# Substitutions in a minibinder against a DUF1330 domain-containing protein

Target, a DUF1330 domain-containing protein from Actinomycetes: MSAYMVIDIHPTDAEAMAEYAAGALPILERFGGRVVAFDPRPVPLEGEWSPTQVIIVEFADKDAVRAYLDSSDYRPWKAIRQSASLGRSVAVDGVPA

Starting minibinder, 82 residues: DDDDDANDLFAIFFALQLKINQASDRESLEKVAKEVDRFVEYVVEYFEEYPKKDPDGEEIARLFLRMVVILVSALGKRLKNQ

Folding the sequences together gives this model.
Amino acid sequence: MSAYMVIDIHPTDAEAMAEYAAGALPILERFGGRVVAFDPRPVPLEGEWSPTQVIIVEFADKDAVRAYLDSSDYRPWKAIRQSASLGRSVAVDGVPA
Amino acid sequence: DDDDDANDLFAIFFALQLKINQASDRESLEKVAKEVDRFVEYVVEYFEEYPKKDPDGEEIARLFLRMVVILVSALGKRLKNQ
Repeated sequence: MSAYMVIDIHPTDAEAMAEYAAGALPILERFGGRVVAFDPRPVPLEGEWSPTQVIIVEFADKDAVRAYLDSSDYRPWKAIRQSASLGRSVAVDGVPA
Repeated sequence: DDDDDANDLFAIFFALQLKINQASDRESLEKVAKEVDRFVEYVVEYFEEYPKKDPDGEEIARLFLRMVVILVSALGKRLKNQ
């Protein structure tokens, strides 16, 4: 059973975000993350939610999400992302197969 | 609009970055290299069209050039290791 990290992010410094993506993706992959969706123009459907970009990343479980996010390898990239964007994220369990 | 153009190009950039990272062999990397070449061609066309008309166009063009540098560097590292 997989877990999914759902990321709602609004870049405020595009150059820093490009650097972040390049640096963070290999680390995410070492922790078993796989990007399954990336949409810079999500379509609002209902409610008061109009995100700029949405990314969905599959991991083995929520513990793997936490291990990635709390890793020492990711920490300097986390600081860059936080200074270069506004966002929020959650991790959810997938439906058992 | 220029904001839509930047979002479109970031989407292409991110997709190419994923392909470079996930390619499993040299053949796959060489296919991605051709896609990166197409991205470079698009950036060159953007430079010729947008900076002349729009002050914000220069900032977007610099972003695109930085994206090209990032992709070429990542691709080169992967190809050396294949």

The site combined a helical stretch of the target, including A18, A21 and L25, with strand residues V35 and F38. Binder helix 1 covered this nonpolar surface, while helix 3 reached the target's acidic E15 and E19. All structures and outcomes here were computed, and none was measured in an assay.

## D4E, F13I and R66K

In the starting binder, D4 grazed target R41, F13 touched target A18, and R66 formed a salt bridge with target E19. For this binder, the three substitutions were predicted to hinder binding.

I13 kept its contact, E4 had no steady partner, and K66 switched to target E15. Binder F14 and L18 lost some packing, which may explain the decline. The starting design remained the current lead.

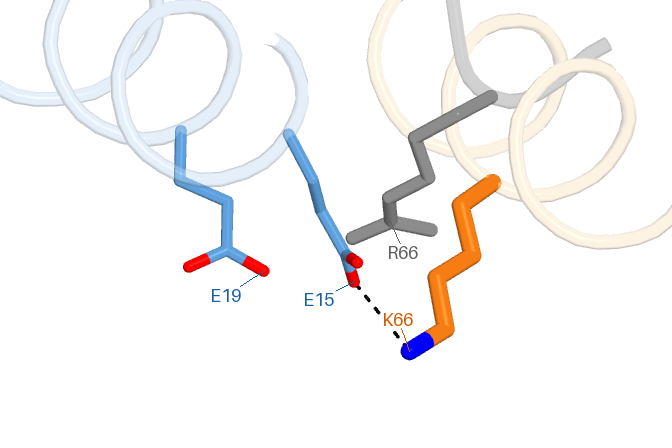
R66K beside target E15 and E19, with the old side chain gray, the new one orange and target residues blue. Here and below, any dashes link polar atoms that lie close in one sampled model; the text follows the consensus of the predictions, so the two can differ.

## F10I, R66L and I70F

Binder F10 lay against target M17, A18 and Q53, R66 paired with target E19, and I70 touched target A18 and E19. This variant was likely a large setback.

It could not be placed reliably on the target. Losing an aromatic ring and a salt bridge while adding bulk at position 70 offered several possible causes.

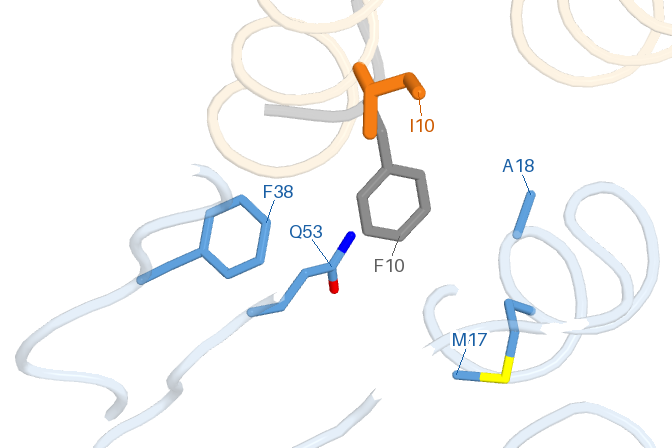
F10I, overlaid on the earlier pose, with target M17, A18, F38 and Q53.

## D4N

Binder D4 only brushed target R41. Carrying D4N, the binder formed a predicted interaction that roughly matched that of the current lead.

N4 made no lasting contact, suggesting that this peripheral charge mattered little. It was not kept.

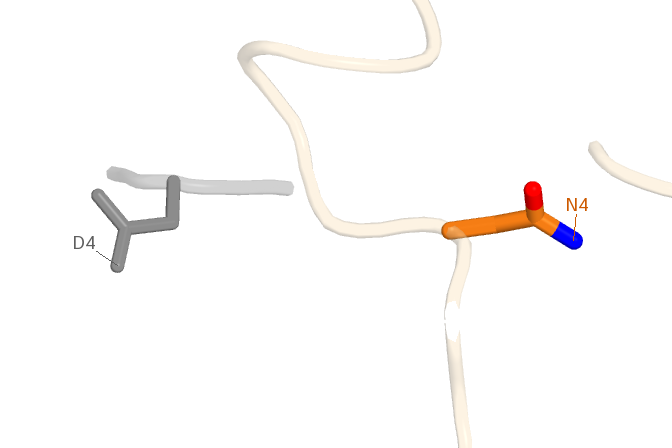
D4N, with the old binder overlaid on the new pose and no target residue near enough to draw.

## R62H and L63N

Binder R62 formed a salt bridge with target E15, and L63 touched target A14 and E15. This variant was predicted to bind about the same.

H62 lost the bridge, N63 still met target E15, and binder M67 picked up target A14. The bridge thus seemed dispensable, but neither substitution was kept.

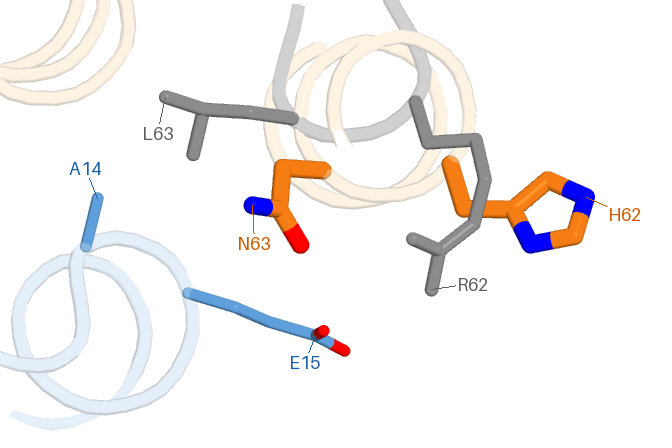
L63N and R62H with target A14 and E15.

## N21F

Binder N21 skimmed target L25, P26 and E29. In the model, N21F helped binding.

F21 packed against target L25 and P26, probably because a broad nonpolar ring covers leucine and proline better than a small amide does. This variant became the current lead.

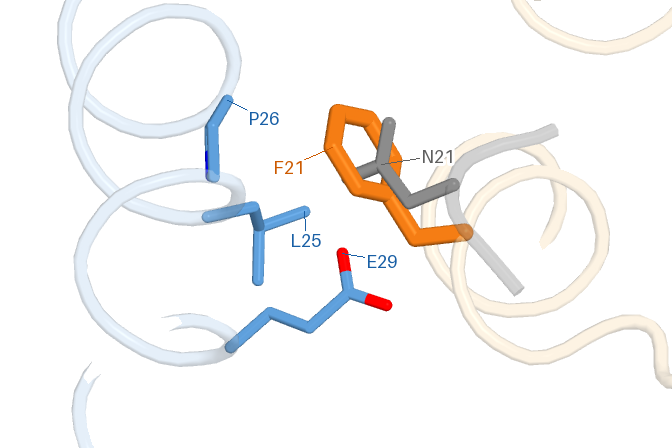
N21F with target L25, P26 and E29.

## Q17R and L63Q

Binder Q17 rested on target A21 and L25, and L63 on target A14 and E15. The pair was likely a major setback.

No dependable binding arrangement emerged. Position 63 had already tolerated an amide, so placing arginine against nonpolar residues was the likelier cause, though it was not tested alone.

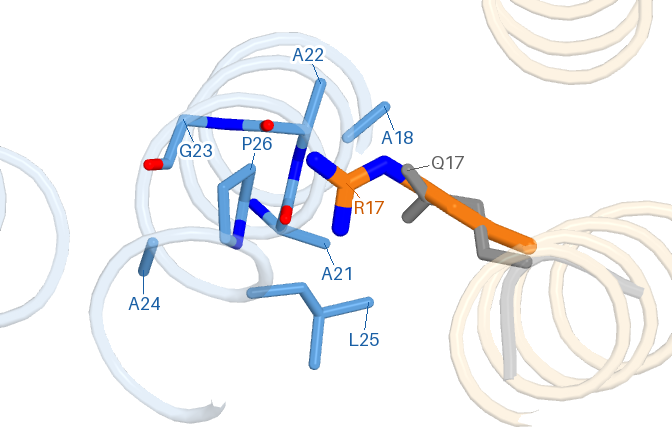
Q17R, overlaid on the earlier pose, with target residues including A21, A22 and L25.

## D8P, A11V and Q22E

Binder D8 paired with target R41, A11 sat against target F38 and P40, and Q22 hydrogen-bonded to the backbone of target V35. With these substitutions, the computed interaction was far weaker than that of the current lead.

The binder's placement became uncertain. Proline could have disturbed helix 1, valine could have crowded a tight spot, and glutamate lacks glutamine's hydrogen-bond donor.

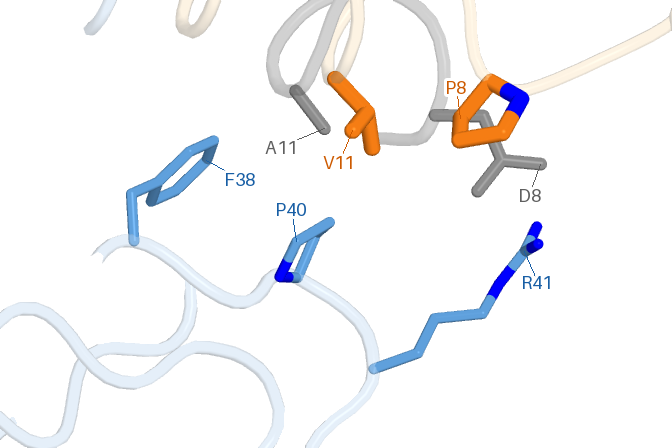
A11V and D8P, overlaid on the earlier pose, with target F38, P40 and R41.

## Q22N

Binder Q22 both packed against target V35 and hydrogen-bonded to its backbone. The Q22N variant was expected to bind worse.

N22 hardly reached that valine, and binder F14 lost contact with target L25 and I55. In this background, the shorter amide apparently held helix 1 less well.

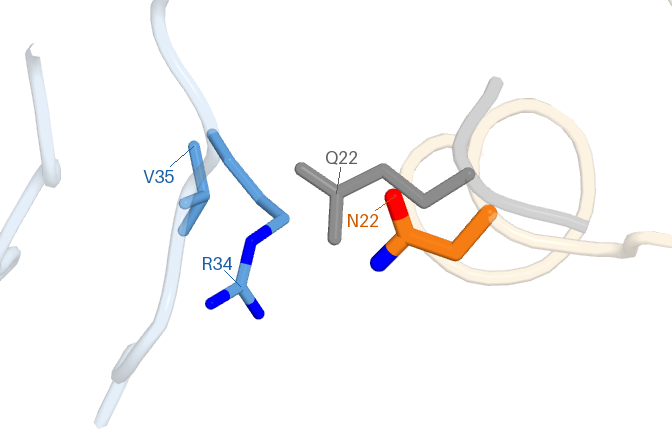
Q22N with target R34 and V35.

## A15L, V43M and K52G

Binder A15 touched target F38, while V43 in helix 2 and K52 in a loop had no steady target partners. Together, the substitutions helped predicted binding.

Only L15 contacted the target, again at F38. A larger nonpolar side chain may have covered that ring better, although indirect effects of the other two could not be excluded. All three entered the current lead.

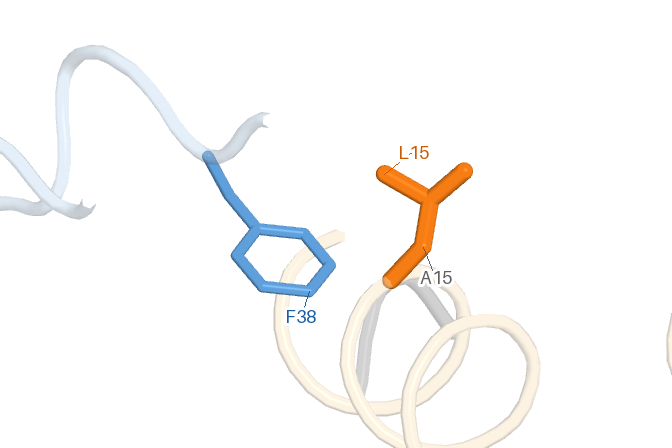
A15L with target F38.

## Q17L and L79V

Binder Q17 lay against target A21 and L25, and L79 in helix 3 made no regular contact. The pair was likely a wash.

L17 added target A22, but binder F10, L18 and Q22 each lost some packing, perhaps offsetting the gain. The current lead was unchanged.

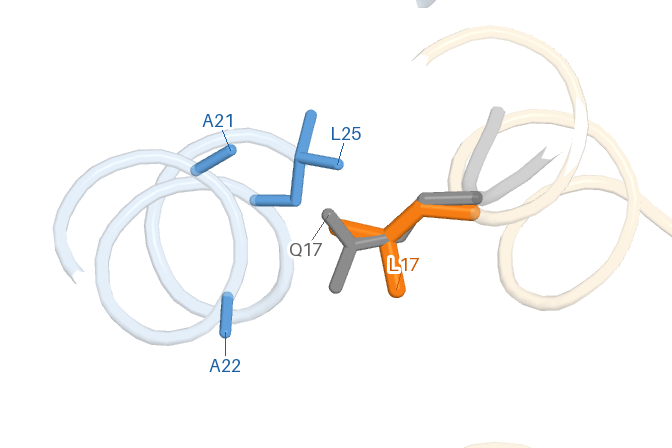
Q17L with target A21, A22 and L25.

## L18R and F21L

Binder L18 nestled among target L25, V35 and F38, and F21 covered target L25 and P26. Carrying both substitutions, the binder formed a far weaker modelled interaction than the current lead did.

Its position was unresolved. A charge in this hydrophobic patch was plausibly costly, and removing the ring at position 21 may have added to the cost.

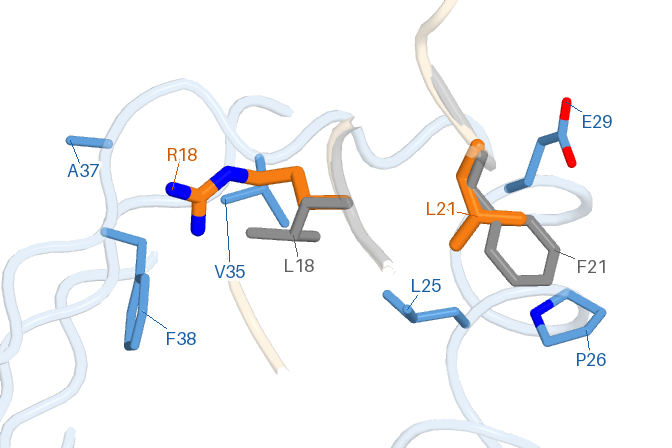
L18R and F21L, overlaid on the earlier pose, with target residues including L25, P26, V35 and F38.

## F14Q

Binder F14 spanned the target's helical A21 and L25 and its strand residues F38 and I55. The prediction for F14Q was much worse binding.

Q14 kept only target F38 from that set and gained a hydrogen bond to target Q53, while binder F10 and A11 lost packing. The new bond apparently could not replace a ring buried at the center of the interface.

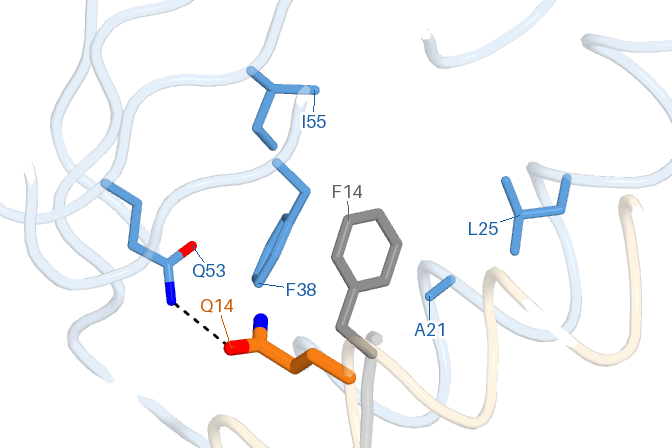
F14Q with target A21, L25, F38, Q53 and I55.

## L18R and R66F

Binder L18 contacted target L25, V35 and F38, and R66 paired with target E19. These substitutions severely hindered predicted binding.

No trustworthy complex emerged. Both variants containing L18R fared this way, consistent with a penalty for burying charge, but here the removed salt bridge could also have contributed.

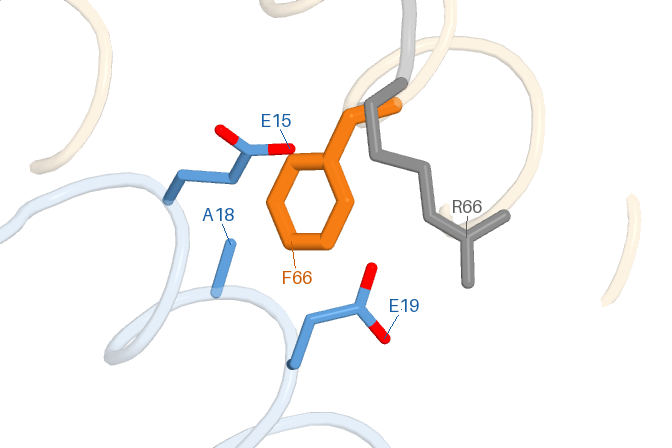
R66F, overlaid on the earlier pose, with target E15, A18 and E19.

## Q17L and Q22N

Binder Q17 touched target A21 and L25, and Q22 hydrogen-bonded to the backbone of target V35. The combination was likely an improvement.

L17 kept both partners, N22 only grazed the valine, and binder R78 gained a salt bridge with target E29. That bridge and leucine's nonpolar surface may have helped. Q17L had been neutral alongside L79V, and Q22N unfavorable in an earlier lead, so context seemed to matter. Both joined the current lead.

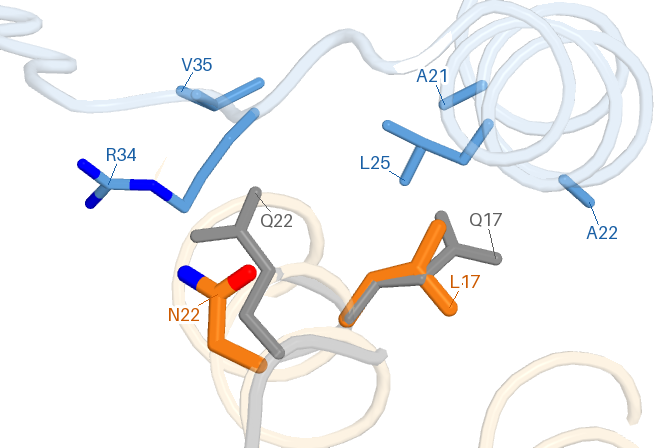
Q17L and Q22N with target A21, A22, L25, R34 and V35.

## L18I and E59R

Binder L18 met target L25, V35 and F38, whereas E59 in helix 3 had no stable contact. With both substitutions, the predicted interaction was stronger than that of the current lead.

I18 retained only target V35 and F38, R59 found no steady partner, and binder N7 lost a hydrogen bond to the backbone of target P11. The contacts did not explain the gain. Both substitutions were carried forward.

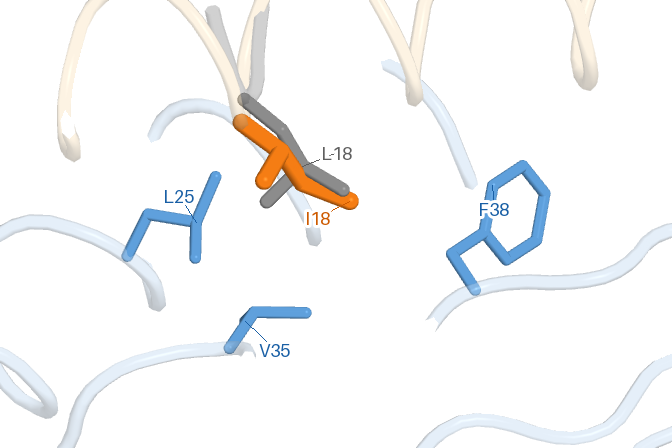
L18I with target L25, V35 and F38.

## L63M

Binder L63 leaned on target A14 and E15. The L63M variant was computed to bind about as well as the current lead.

M63 made the same contacts, as might be expected from a nonpolar residue of similar size. Leucine was retained.

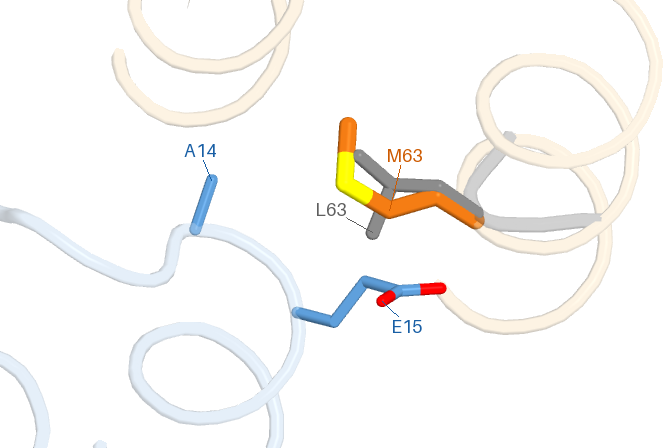
L63M with target A14 and E15.

## F13D, R66E and I70R

Binder F13 touched target A18, R66 paired with target E19, and I70 rested on target A22. For this binder, the substitutions greatly hindered modelled binding.

D13 scarcely reached its partner, E66 sat near the like-charged target E15, and R70 lay across target A18, E19 and A22. Repulsion and poorer nonpolar packing probably both contributed.

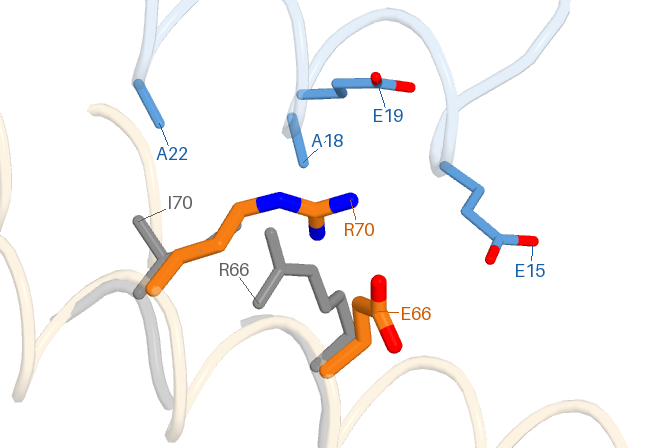
I70R and R66E with target E15, A18, E19 and A22.

## The design with A15L, Q17L, L18I, N21F, Q22N, V43M, K52G and E59R

The best design overall was the variant that added L18I and E59R: DDDDDANDLFAIFFLLLIKIFNASDRESLEKVAKEVDRFVEYMVEYFEEYPGKDPDGERIARLFLRMVVILVSALGKRLKNQ

It was predicted to bind far better than the starting design. In its confidently modelled interface, binder N22 did hydrogen-bond to the backbone of target V35.

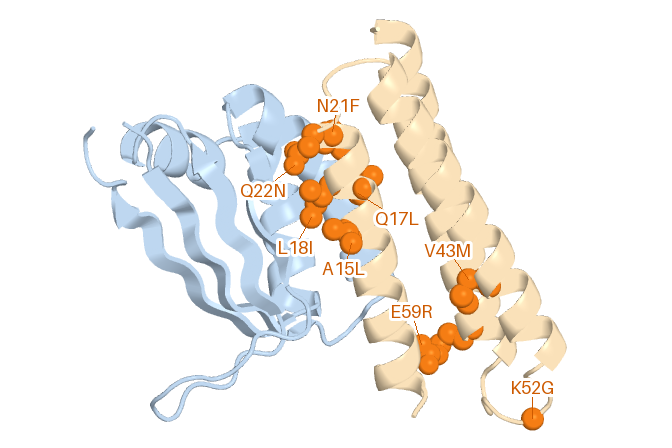
The final complex, with the target pale blue, the binder pale orange and side chains that differ from the start as orange spheres.

## What the predictions favored

The predictions favored a continuous hydrophobic face on binder helix 1. The clearest evidence supported aromatic rings at position 14, between the target's helix and strands, and at position 21, over target L25 and P26. Around them, the best design held aromatic F10 and F13, small A11, and aliphatic L15, L17 and I18, although none of these was tested alone. An amide at binder position 22 met the backbone of target V35, with the preferred length depending on context.

On helix 3, the favored arrangement placed binder R66 and R78 opposite target E19 and E29, with binder M67 and I70 covering target alanines. Binder positions 4, 62 and 63 appeared more forgiving.

The predictions argued against making binder position 14 polar. They also disfavored combinations that put charge on the nonpolar face (positions 13, 17, 18 or 70), replaced R66, or introduced proline at position 8 with added bulk at 11 and an acid at 22.